Q: The target is a carrier domain-containing protein from Cystobacterineae: MSIEHPPITQMEQRLAGYWGELLGLQEIGRGDDFISLGGNSLLATMLANRIEDDLGIRPTMGELFNTLGEVATLCEQLVREQAEAGR

The starting nanobody, numbered sequentially, is: EVQLVESGGGVVQPGGSLRLSCAASGFTISSYFLYWYRQAAGIERELIARILTDGSTWYVDSVKGRFTISRDNSENTMYLQMNSLRAEDTGLYYCAALNIDPYAPDSGPYWGQGTLVTVSS

The two are predicted to dock like this:
């Protein structure tokens, strides 16, 4: 019916969409991690490309292998840092 | 034959310490991201720590300050030093490895079979 720990923030919801498309899954919780859901280095590369295309930031490969919530927090930080640098 | 083998688990009192090892064979860990997961009964497997090829680390909040992940490329082994153990740390601990090159034939993810840690008073 519903996922136990649904995405809460806008960034979490955006990333859940990307993860669902890449992994072929319909429901992604904020506590789910990319490897446990079937992610690998190729899928992480595709994820990084999608994030860069949409948000202008690029997390490192190793940083993407974490929970949805942690990756969202990282992406929020990177967007904030980019805005502060004036780029 | 790619293989990860965890060891060092056991029964320990609250407040105690354990050091887990994850020995790799069939590949060299120097080009791999390395991870520790744990799984308590009735709960999905949880990522608790990881170490990148440049040595940078991350820890889930519940273990930060108590657990230390490290790698020793000369021993081809990753470690997890667990201090100040609590009952909620009880579970099966797995290591995982993922090649930084997504096109490498041995890219992973590779998983160990797990080592049991029981923290009981």
């Amino acid at each position: 019916m519903s996922i136990e720990h649904p995405p809460i923030t806008q960034m979490e919801q955006r990333l859940a969409g990307y993860w669902g498309e890449l992994l072929g899954l319909q429901e992604i919780g904020r506590g789910d991690d990319f490897i446990s859901l079937g992610g690998n280095s190729l899928l992480a590369t595709m994820l990084a490309n999608r994030i860069e295309d949409d948000l202008g930031i690029r997390p490192t490969m190793g940083e993407l292998f974490n929970t949805l919530g942690e990756v969202a927090t990282l992406c929020e930080q990177l967007v904030r840092e980019q805005a502060e640098a004036g780029r | 034959e790619v293989q990860l083998v965890e060891s060092g688990g056991g029964v320990v009192q609250p407040g105690g310490s354990l050091r887990l090892s994850c020995a790799a064979s069939g590949f060299t860990i120097s080009s791999y991201f390395l991870y520790w997961y744990r799984q308590a009964a009735g709960i999905e497997r949880e990522l608790i720590a990881r170490i990148l090829t440049d040595g940078s680390t991350w820890y889930v909040d519940s273990v930060k300050g108590r657990f230390t992940i490290s790698r020793d490329n000369s021993e081809n082994t990753m470690y997890l030093q667990m201090n100040s153990l609590r009952a909620e740390d009880t579970g099966l601990y797995y290591c995982a490895a993922l090649n930084i090159d997504p096109y490498a034939p041995d890219s992973g993810p590779y998983w160990g079979q797990g080592t049991l840690v029981t923290v009981s008073s």

A: Every structure and outcome here is a computed prediction, not a laboratory measurement.

Q: After the nanobody mutation F33L, does binding go down?

A: No, it is predicted to stay about level, so the baseline stands. In CDR1, F33 rests against target M61, G62 and F65. Leucine keeps only the F65 contact, which apparently suffices here.

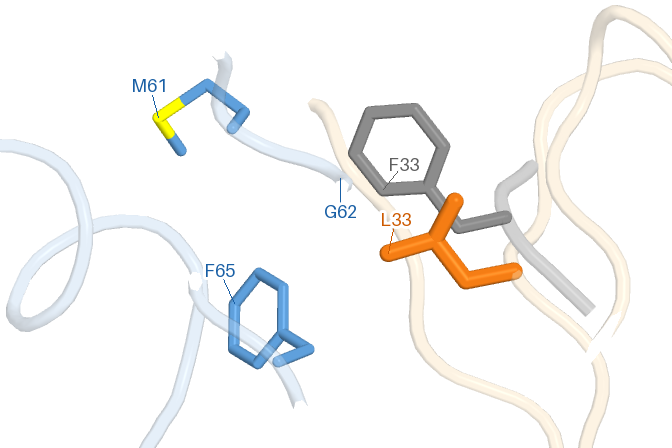
F33L beside target M61, G62 and F65, with the old side chain gray, the new one orange and target residues blue. Each close-up shows one of several predicted models, with close polar atoms joined by dashes; the description keeps to bonds found in a majority of the models.

Q: Any binding penalty from P102I?

A: None is predicted, and no bonus either, so proline stays. This CDR3 residue lies against target S41 and L42. Isoleucine also reaches T45, without evident benefit.

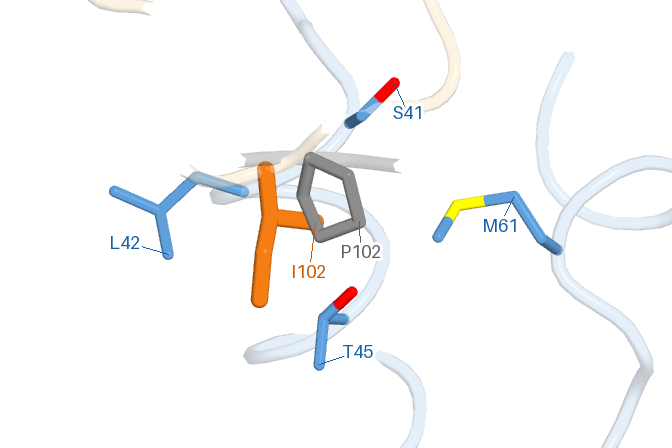
P102I with target S41, L42, T45 and M61.

Q: Rank L98I against the baseline: which binds more strongly?

A: The variant is predicted to be far stronger and becomes the baseline. In CDR3, leucine contacts target N40 and F65, whereas isoleucine contacts target I35 and F65. Branching nearer the backbone may let this greasy side chain trade a polar neighbour for a hydrophobic one.

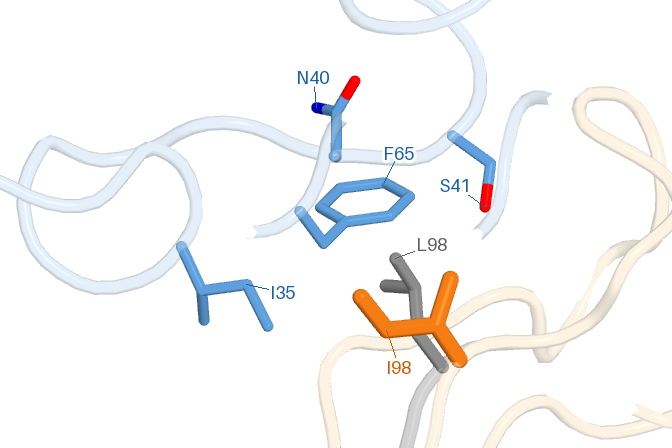
L98I with target I35, N40, S41 and F65.

Q: Characterise the effect of F33Y with P102L.

A: Unfavourable: predicted binding suffers, and neither is kept. Tyrosine adds a hydroxyl while retaining the ring's contacts with target M61 and G62. Binder position 102 switches from target S41 to M61. Either mutation could be responsible.

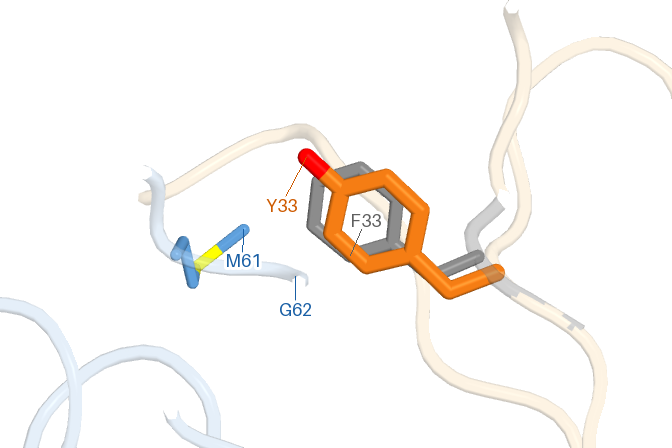
F33Y with target M61 and G62.

Q: What's the verdict on D101S with S107D?

A: Favourable: modelled binding improves, and both join the baseline. In CDR3, D101 has no stable contact, while its serine replacement grazes target S41. Position 107 gives up its own faint contact with S41. Binder P105 settles against target L42 as binder P102 eases off S41. Moving the negative charge may reseat the loop, but neither mutation can be credited alone.

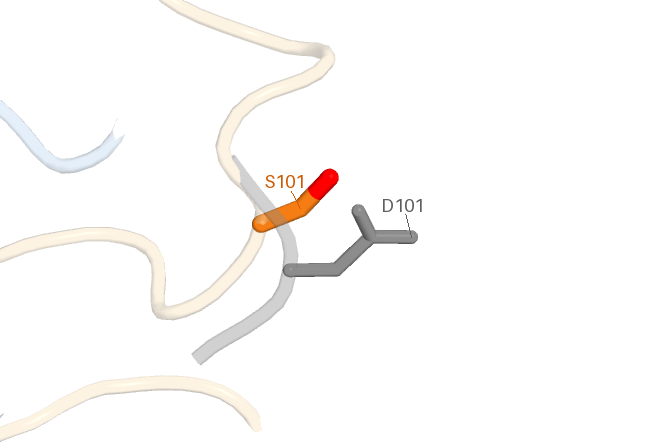
D101S, with no target residue near enough to draw.

Q: Does binding drop after F33I with Y35W?

A: Yes, it is predicted to drop sharply, and both are discarded. Of target M61, G62 and F65, isoleucine keeps only M61. Tryptophan, also in CDR1, meets target I35 and F65 as tyrosine does, and binder R50 gains a hydrogen bond to the target's G62 backbone. Lost packing or added bulk may outweigh that bond.

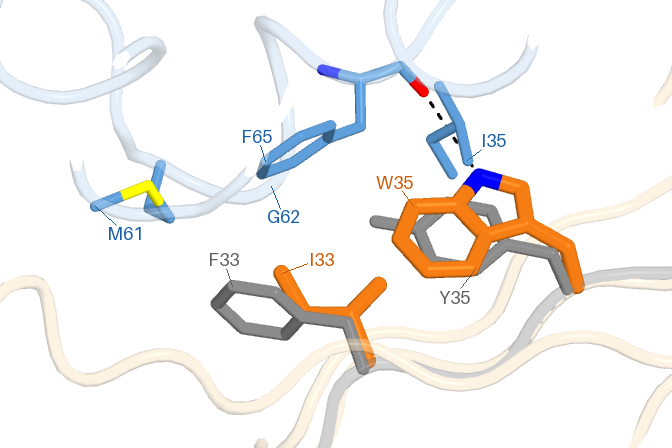
F33I and Y35W with target I35, M61, G62 and F65.

Q: Is there a penalty for R50Y?

A: Yes, a large predicted one, so arginine stays. In CDR2, R50 only brushes target G62 and E63, yet the tyrosine variant cannot be placed reliably on the target. Such light contacts don't explain the loss.

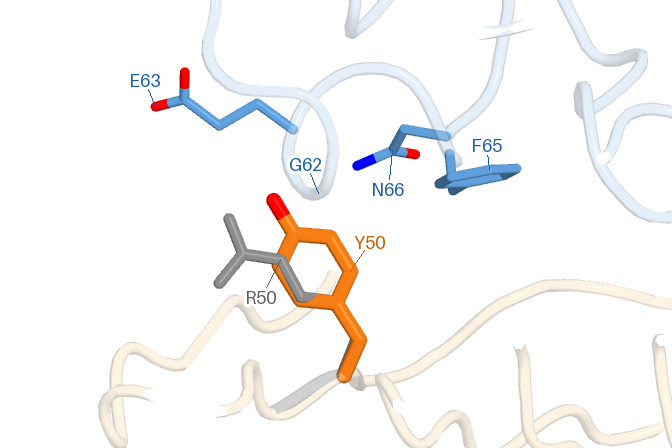
R50Y overlaid on the earlier design's pose, with target G62, E63, F65 and N66.

Q: Which binds more strongly, P105I or the baseline?

A: The baseline, by prediction, so it stays. P105 touches target L42 and hydrogen-bonds through its backbone to target N40. Isoleucine keeps the contact but loses the bond, although binder Y37 gains packing against target I35. Proline's rigidity may hold CDR3 in position for that bond.

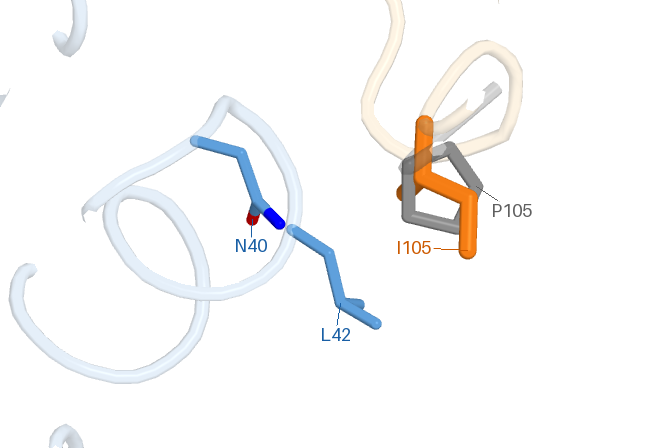
P105I with target N40 and L42.

Q: How would you characterise P109F?

A: Very unfavourable for predicted binding, and it is dropped. P109 in CDR3 leans on target I35, while the variant has no dependable binding geometry. The large ring may not fit, or the loop may change shape.

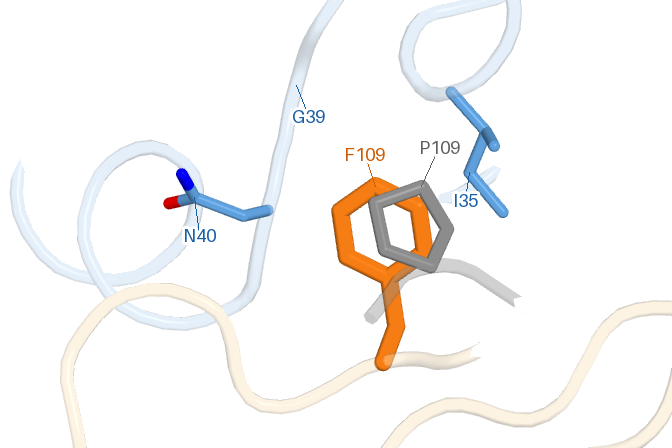
P109F with target I35, G39 and N40.

Q: And the verdict on L52Q with I98W?

A: Unfavourable, with far weaker binding expected, so neither stays. In the baseline, L52 of CDR2 covers target G62, and I98 sits against target I35 and F65. The variant's placement is uncertain. Added polarity at 52 or crowding at 98 could be the cause.

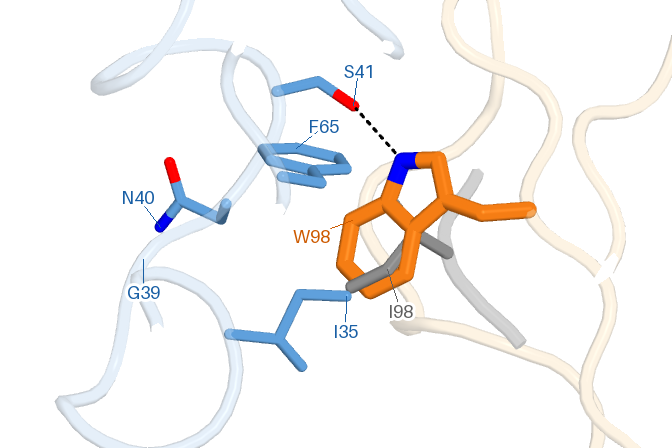
I98W with target I35, G39, N40, S41 and F65.

Q: Does F33N lower binding?

A: Yes, predicted binding falls steeply, so phenylalanine remains. Its packing against target M61, G62 and F65 shrinks to a glancing touch on G62, and binder P105 leaves target L42. New hydrogen bonds, from binder W58 to target E70 and binder D106 to target N40, don't compensate. A small polar amide probably covers this hydrophobic patch poorly.

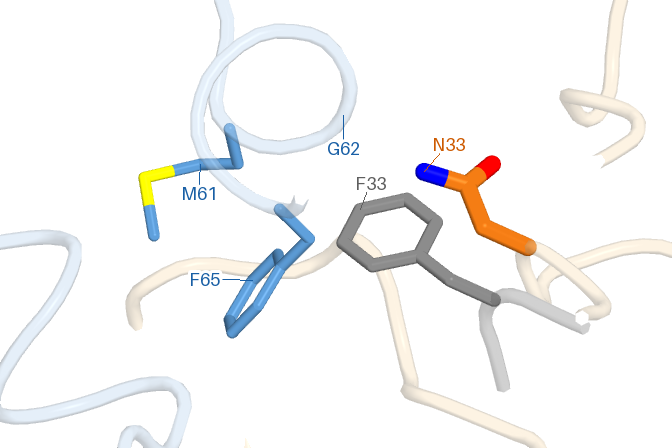
F33N with target M61, G62 and F65.

Q: Any penalty from L52Q with P105T?

A: Yes, a heavy one is predicted, and the baseline holds. L52 normally meets target G62, and P105 meets target N40 and L42, but this variant has no trustworthy placement. Both variants containing L52Q fare badly, which casts suspicion on it without isolating it.

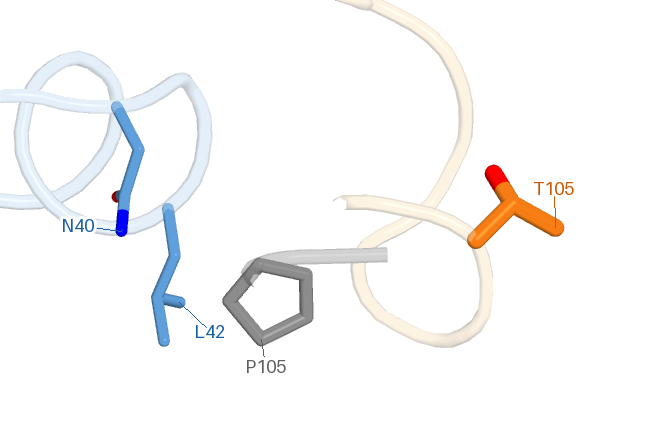
P105T overlaid on the earlier design's pose, with target N40 and L42.

Q: How does Y35F rank against the baseline?

A: The variant is computed to bind far more strongly and becomes the baseline. The ring still contacts target I35 and F65, and removing its hydroxyl may spare the cost of burying a polar group. Binder R50 now hydrogen-bonds to the backbone of target G62 and F65, while binder L47 gains contact with target D33, suggesting a closer fit.

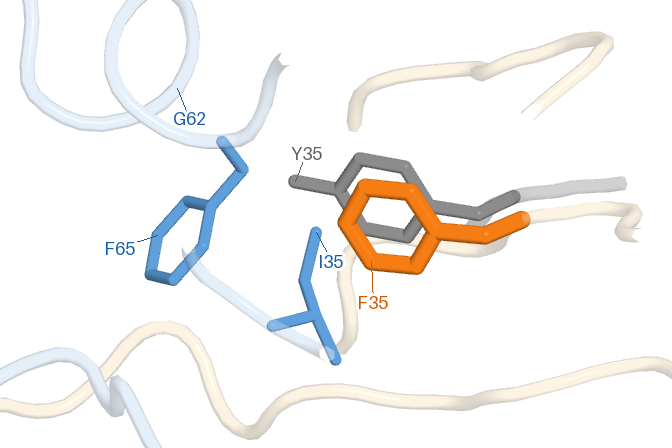
Y35F with target I35, G62 and F65.

Q: Characterise what I98F does to binding.

A: Unfavourable: modelled binding suffers greatly, so isoleucine stays. Phenylalanine retains target I35 and F65 and adds N40, and binder P109 gains packing against target I35. However, binder R50 loses its bond to the F65 backbone. The larger side chain may push the interface out of register.

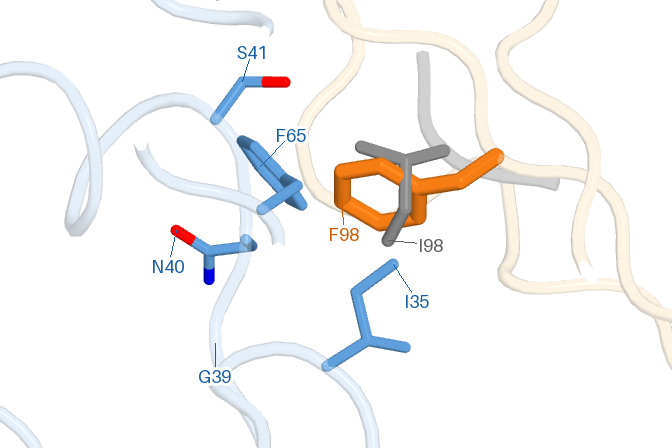
I98F with target I35, G39, N40, S41 and F65.

Q: What's the verdict on R50H with I98H?

A: Unfavourable, with much weaker predicted binding, and neither is kept. The shorter H50 only skims target G62, F65 and N66, losing both of arginine's backbone bonds. H98 keeps target I35 and F65, adds N40 and S41, and bonds to the S41 backbone. Binder D107 also bonds to S41 and P109 meets target I35, but binder N99 and I100 lose their backbone bonds to S41. The new contacts seem poor substitutes for the old.

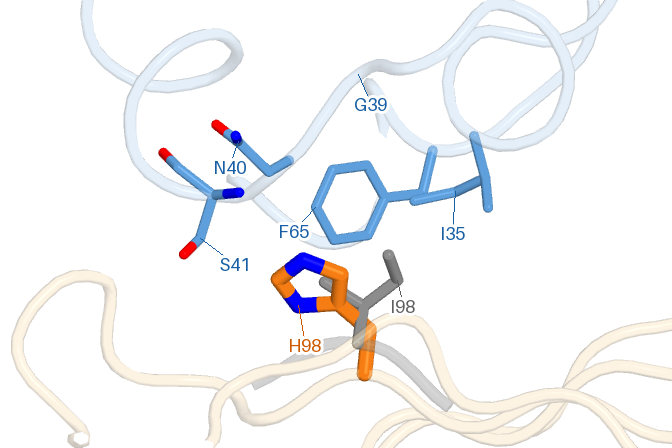
I98H with target I35, G39, N40, S41 and F65.

Q: After P102V, does binding go down?

A: No, it stays about level in the prediction, leaving the baseline unchanged. Proline here lightly touches target S41, L42 and T45, while valine sits more firmly against the first two. As with isoleucine, extra packing at this position seems to buy little.

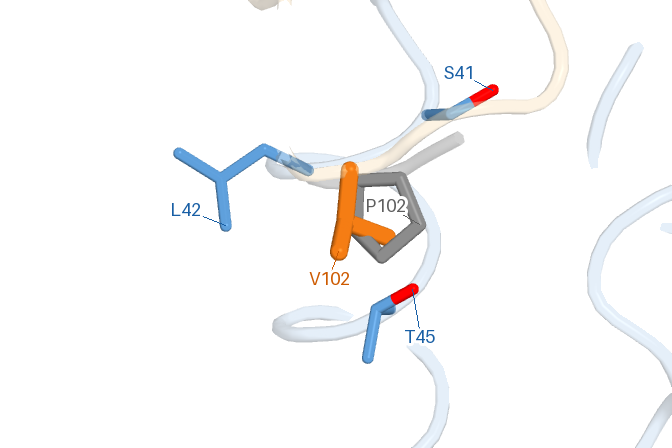
P102V with target S41, L42 and T45.

Q: Do W58Y and P109H together carry a penalty?

A: Yes, a penalty is predicted, so both are dropped. In CDR2, tyrosine preserves tryptophan's packing against target N66 and E70 but not its hydrogen bond to E70. Position 109 goes from grazing target I35 and G39 to contacting G38 and bonding to the G39 backbone. Binder D107 gains bonds to target N40, while binder L47 leaves target D33. The losses may outweigh the gains, though the mutations' effects can't be separated.

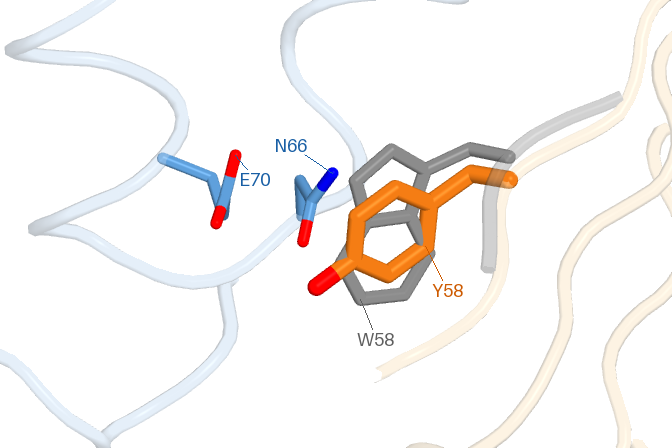
W58Y with target N66 and E70.

Q: Rank W58R with S101D against the baseline.

A: The baseline is predicted to bind far more strongly and is retained. Arginine loses tryptophan's hold on target N66 and E70 and finds no lasting partner, despite E70's opposite charge. Position 101 grazes target S41 either way. Binder L47 leaves target N66 and binder I100 loses its bond to S41, although binder P102 and P109 gain packing against target S41 and I35, respectively. Losing the broad ring is a plausible cause, but the restored aspartate may contribute.

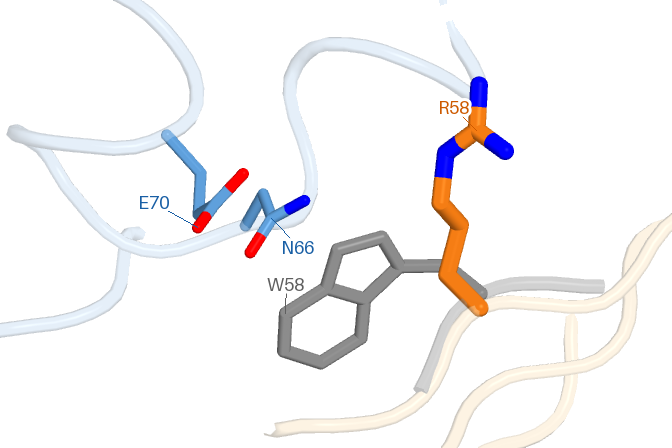
W58R with target N66 and E70.

Q: Which design is best overall?

A: The one carrying Y35F, L98I, D101S and S107D, with a confidently modelled interface and far better predicted binding than the start: EVQLVESGGGVVQPGGSLRLSCAASGFTISSYFLFWYRQAAGIERELIARILTDGSTWYVDSVKGRFTISRDNSENTMYLQMNSLRAEDTGLYYCAAINISPYAPDDGPYWGQGTLVTVSS

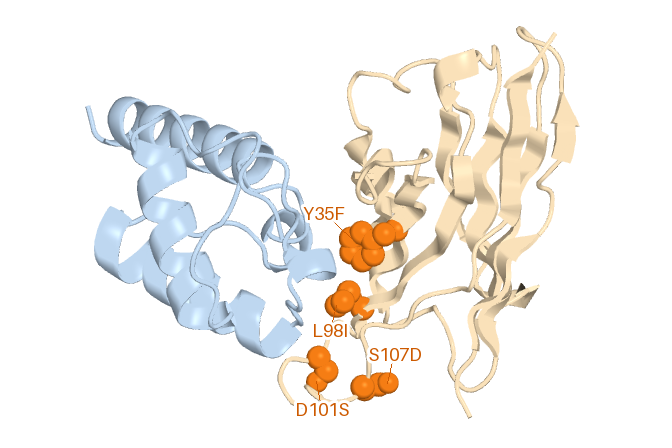
The final complex, with the target pale blue, the binder pale orange and side chains that differ from the start as orange spheres.

Q: What does this target want from a binder?

A: The predictions favour closely fitted hydrophobic side chains against target I35 and F65: phenylalanine at binder position 35 and isoleucine at 98. Binder position 33 suits phenylalanine, with leucine tolerated in the starting design, and L52 covers target G62.

Around that core, they favour binder R50 reaching the backbone of target G62 and F65, and binder W58 lying against target N66 and bonding to E70. In CDR3, they favour backbone bonds from N99 and I100 to target S41 and from P105 to target N40, while position 102 accepts proline, valine or isoleucine.

They argue against a small polar residue at binder position 33, a hydroxyl on the ring at 35, aromatic bulk at 98, phenylalanine at 109, and replacing R50 or P105. Extra contacts appear to be worth little when they come at the expense of existing backbone hydrogen bonds.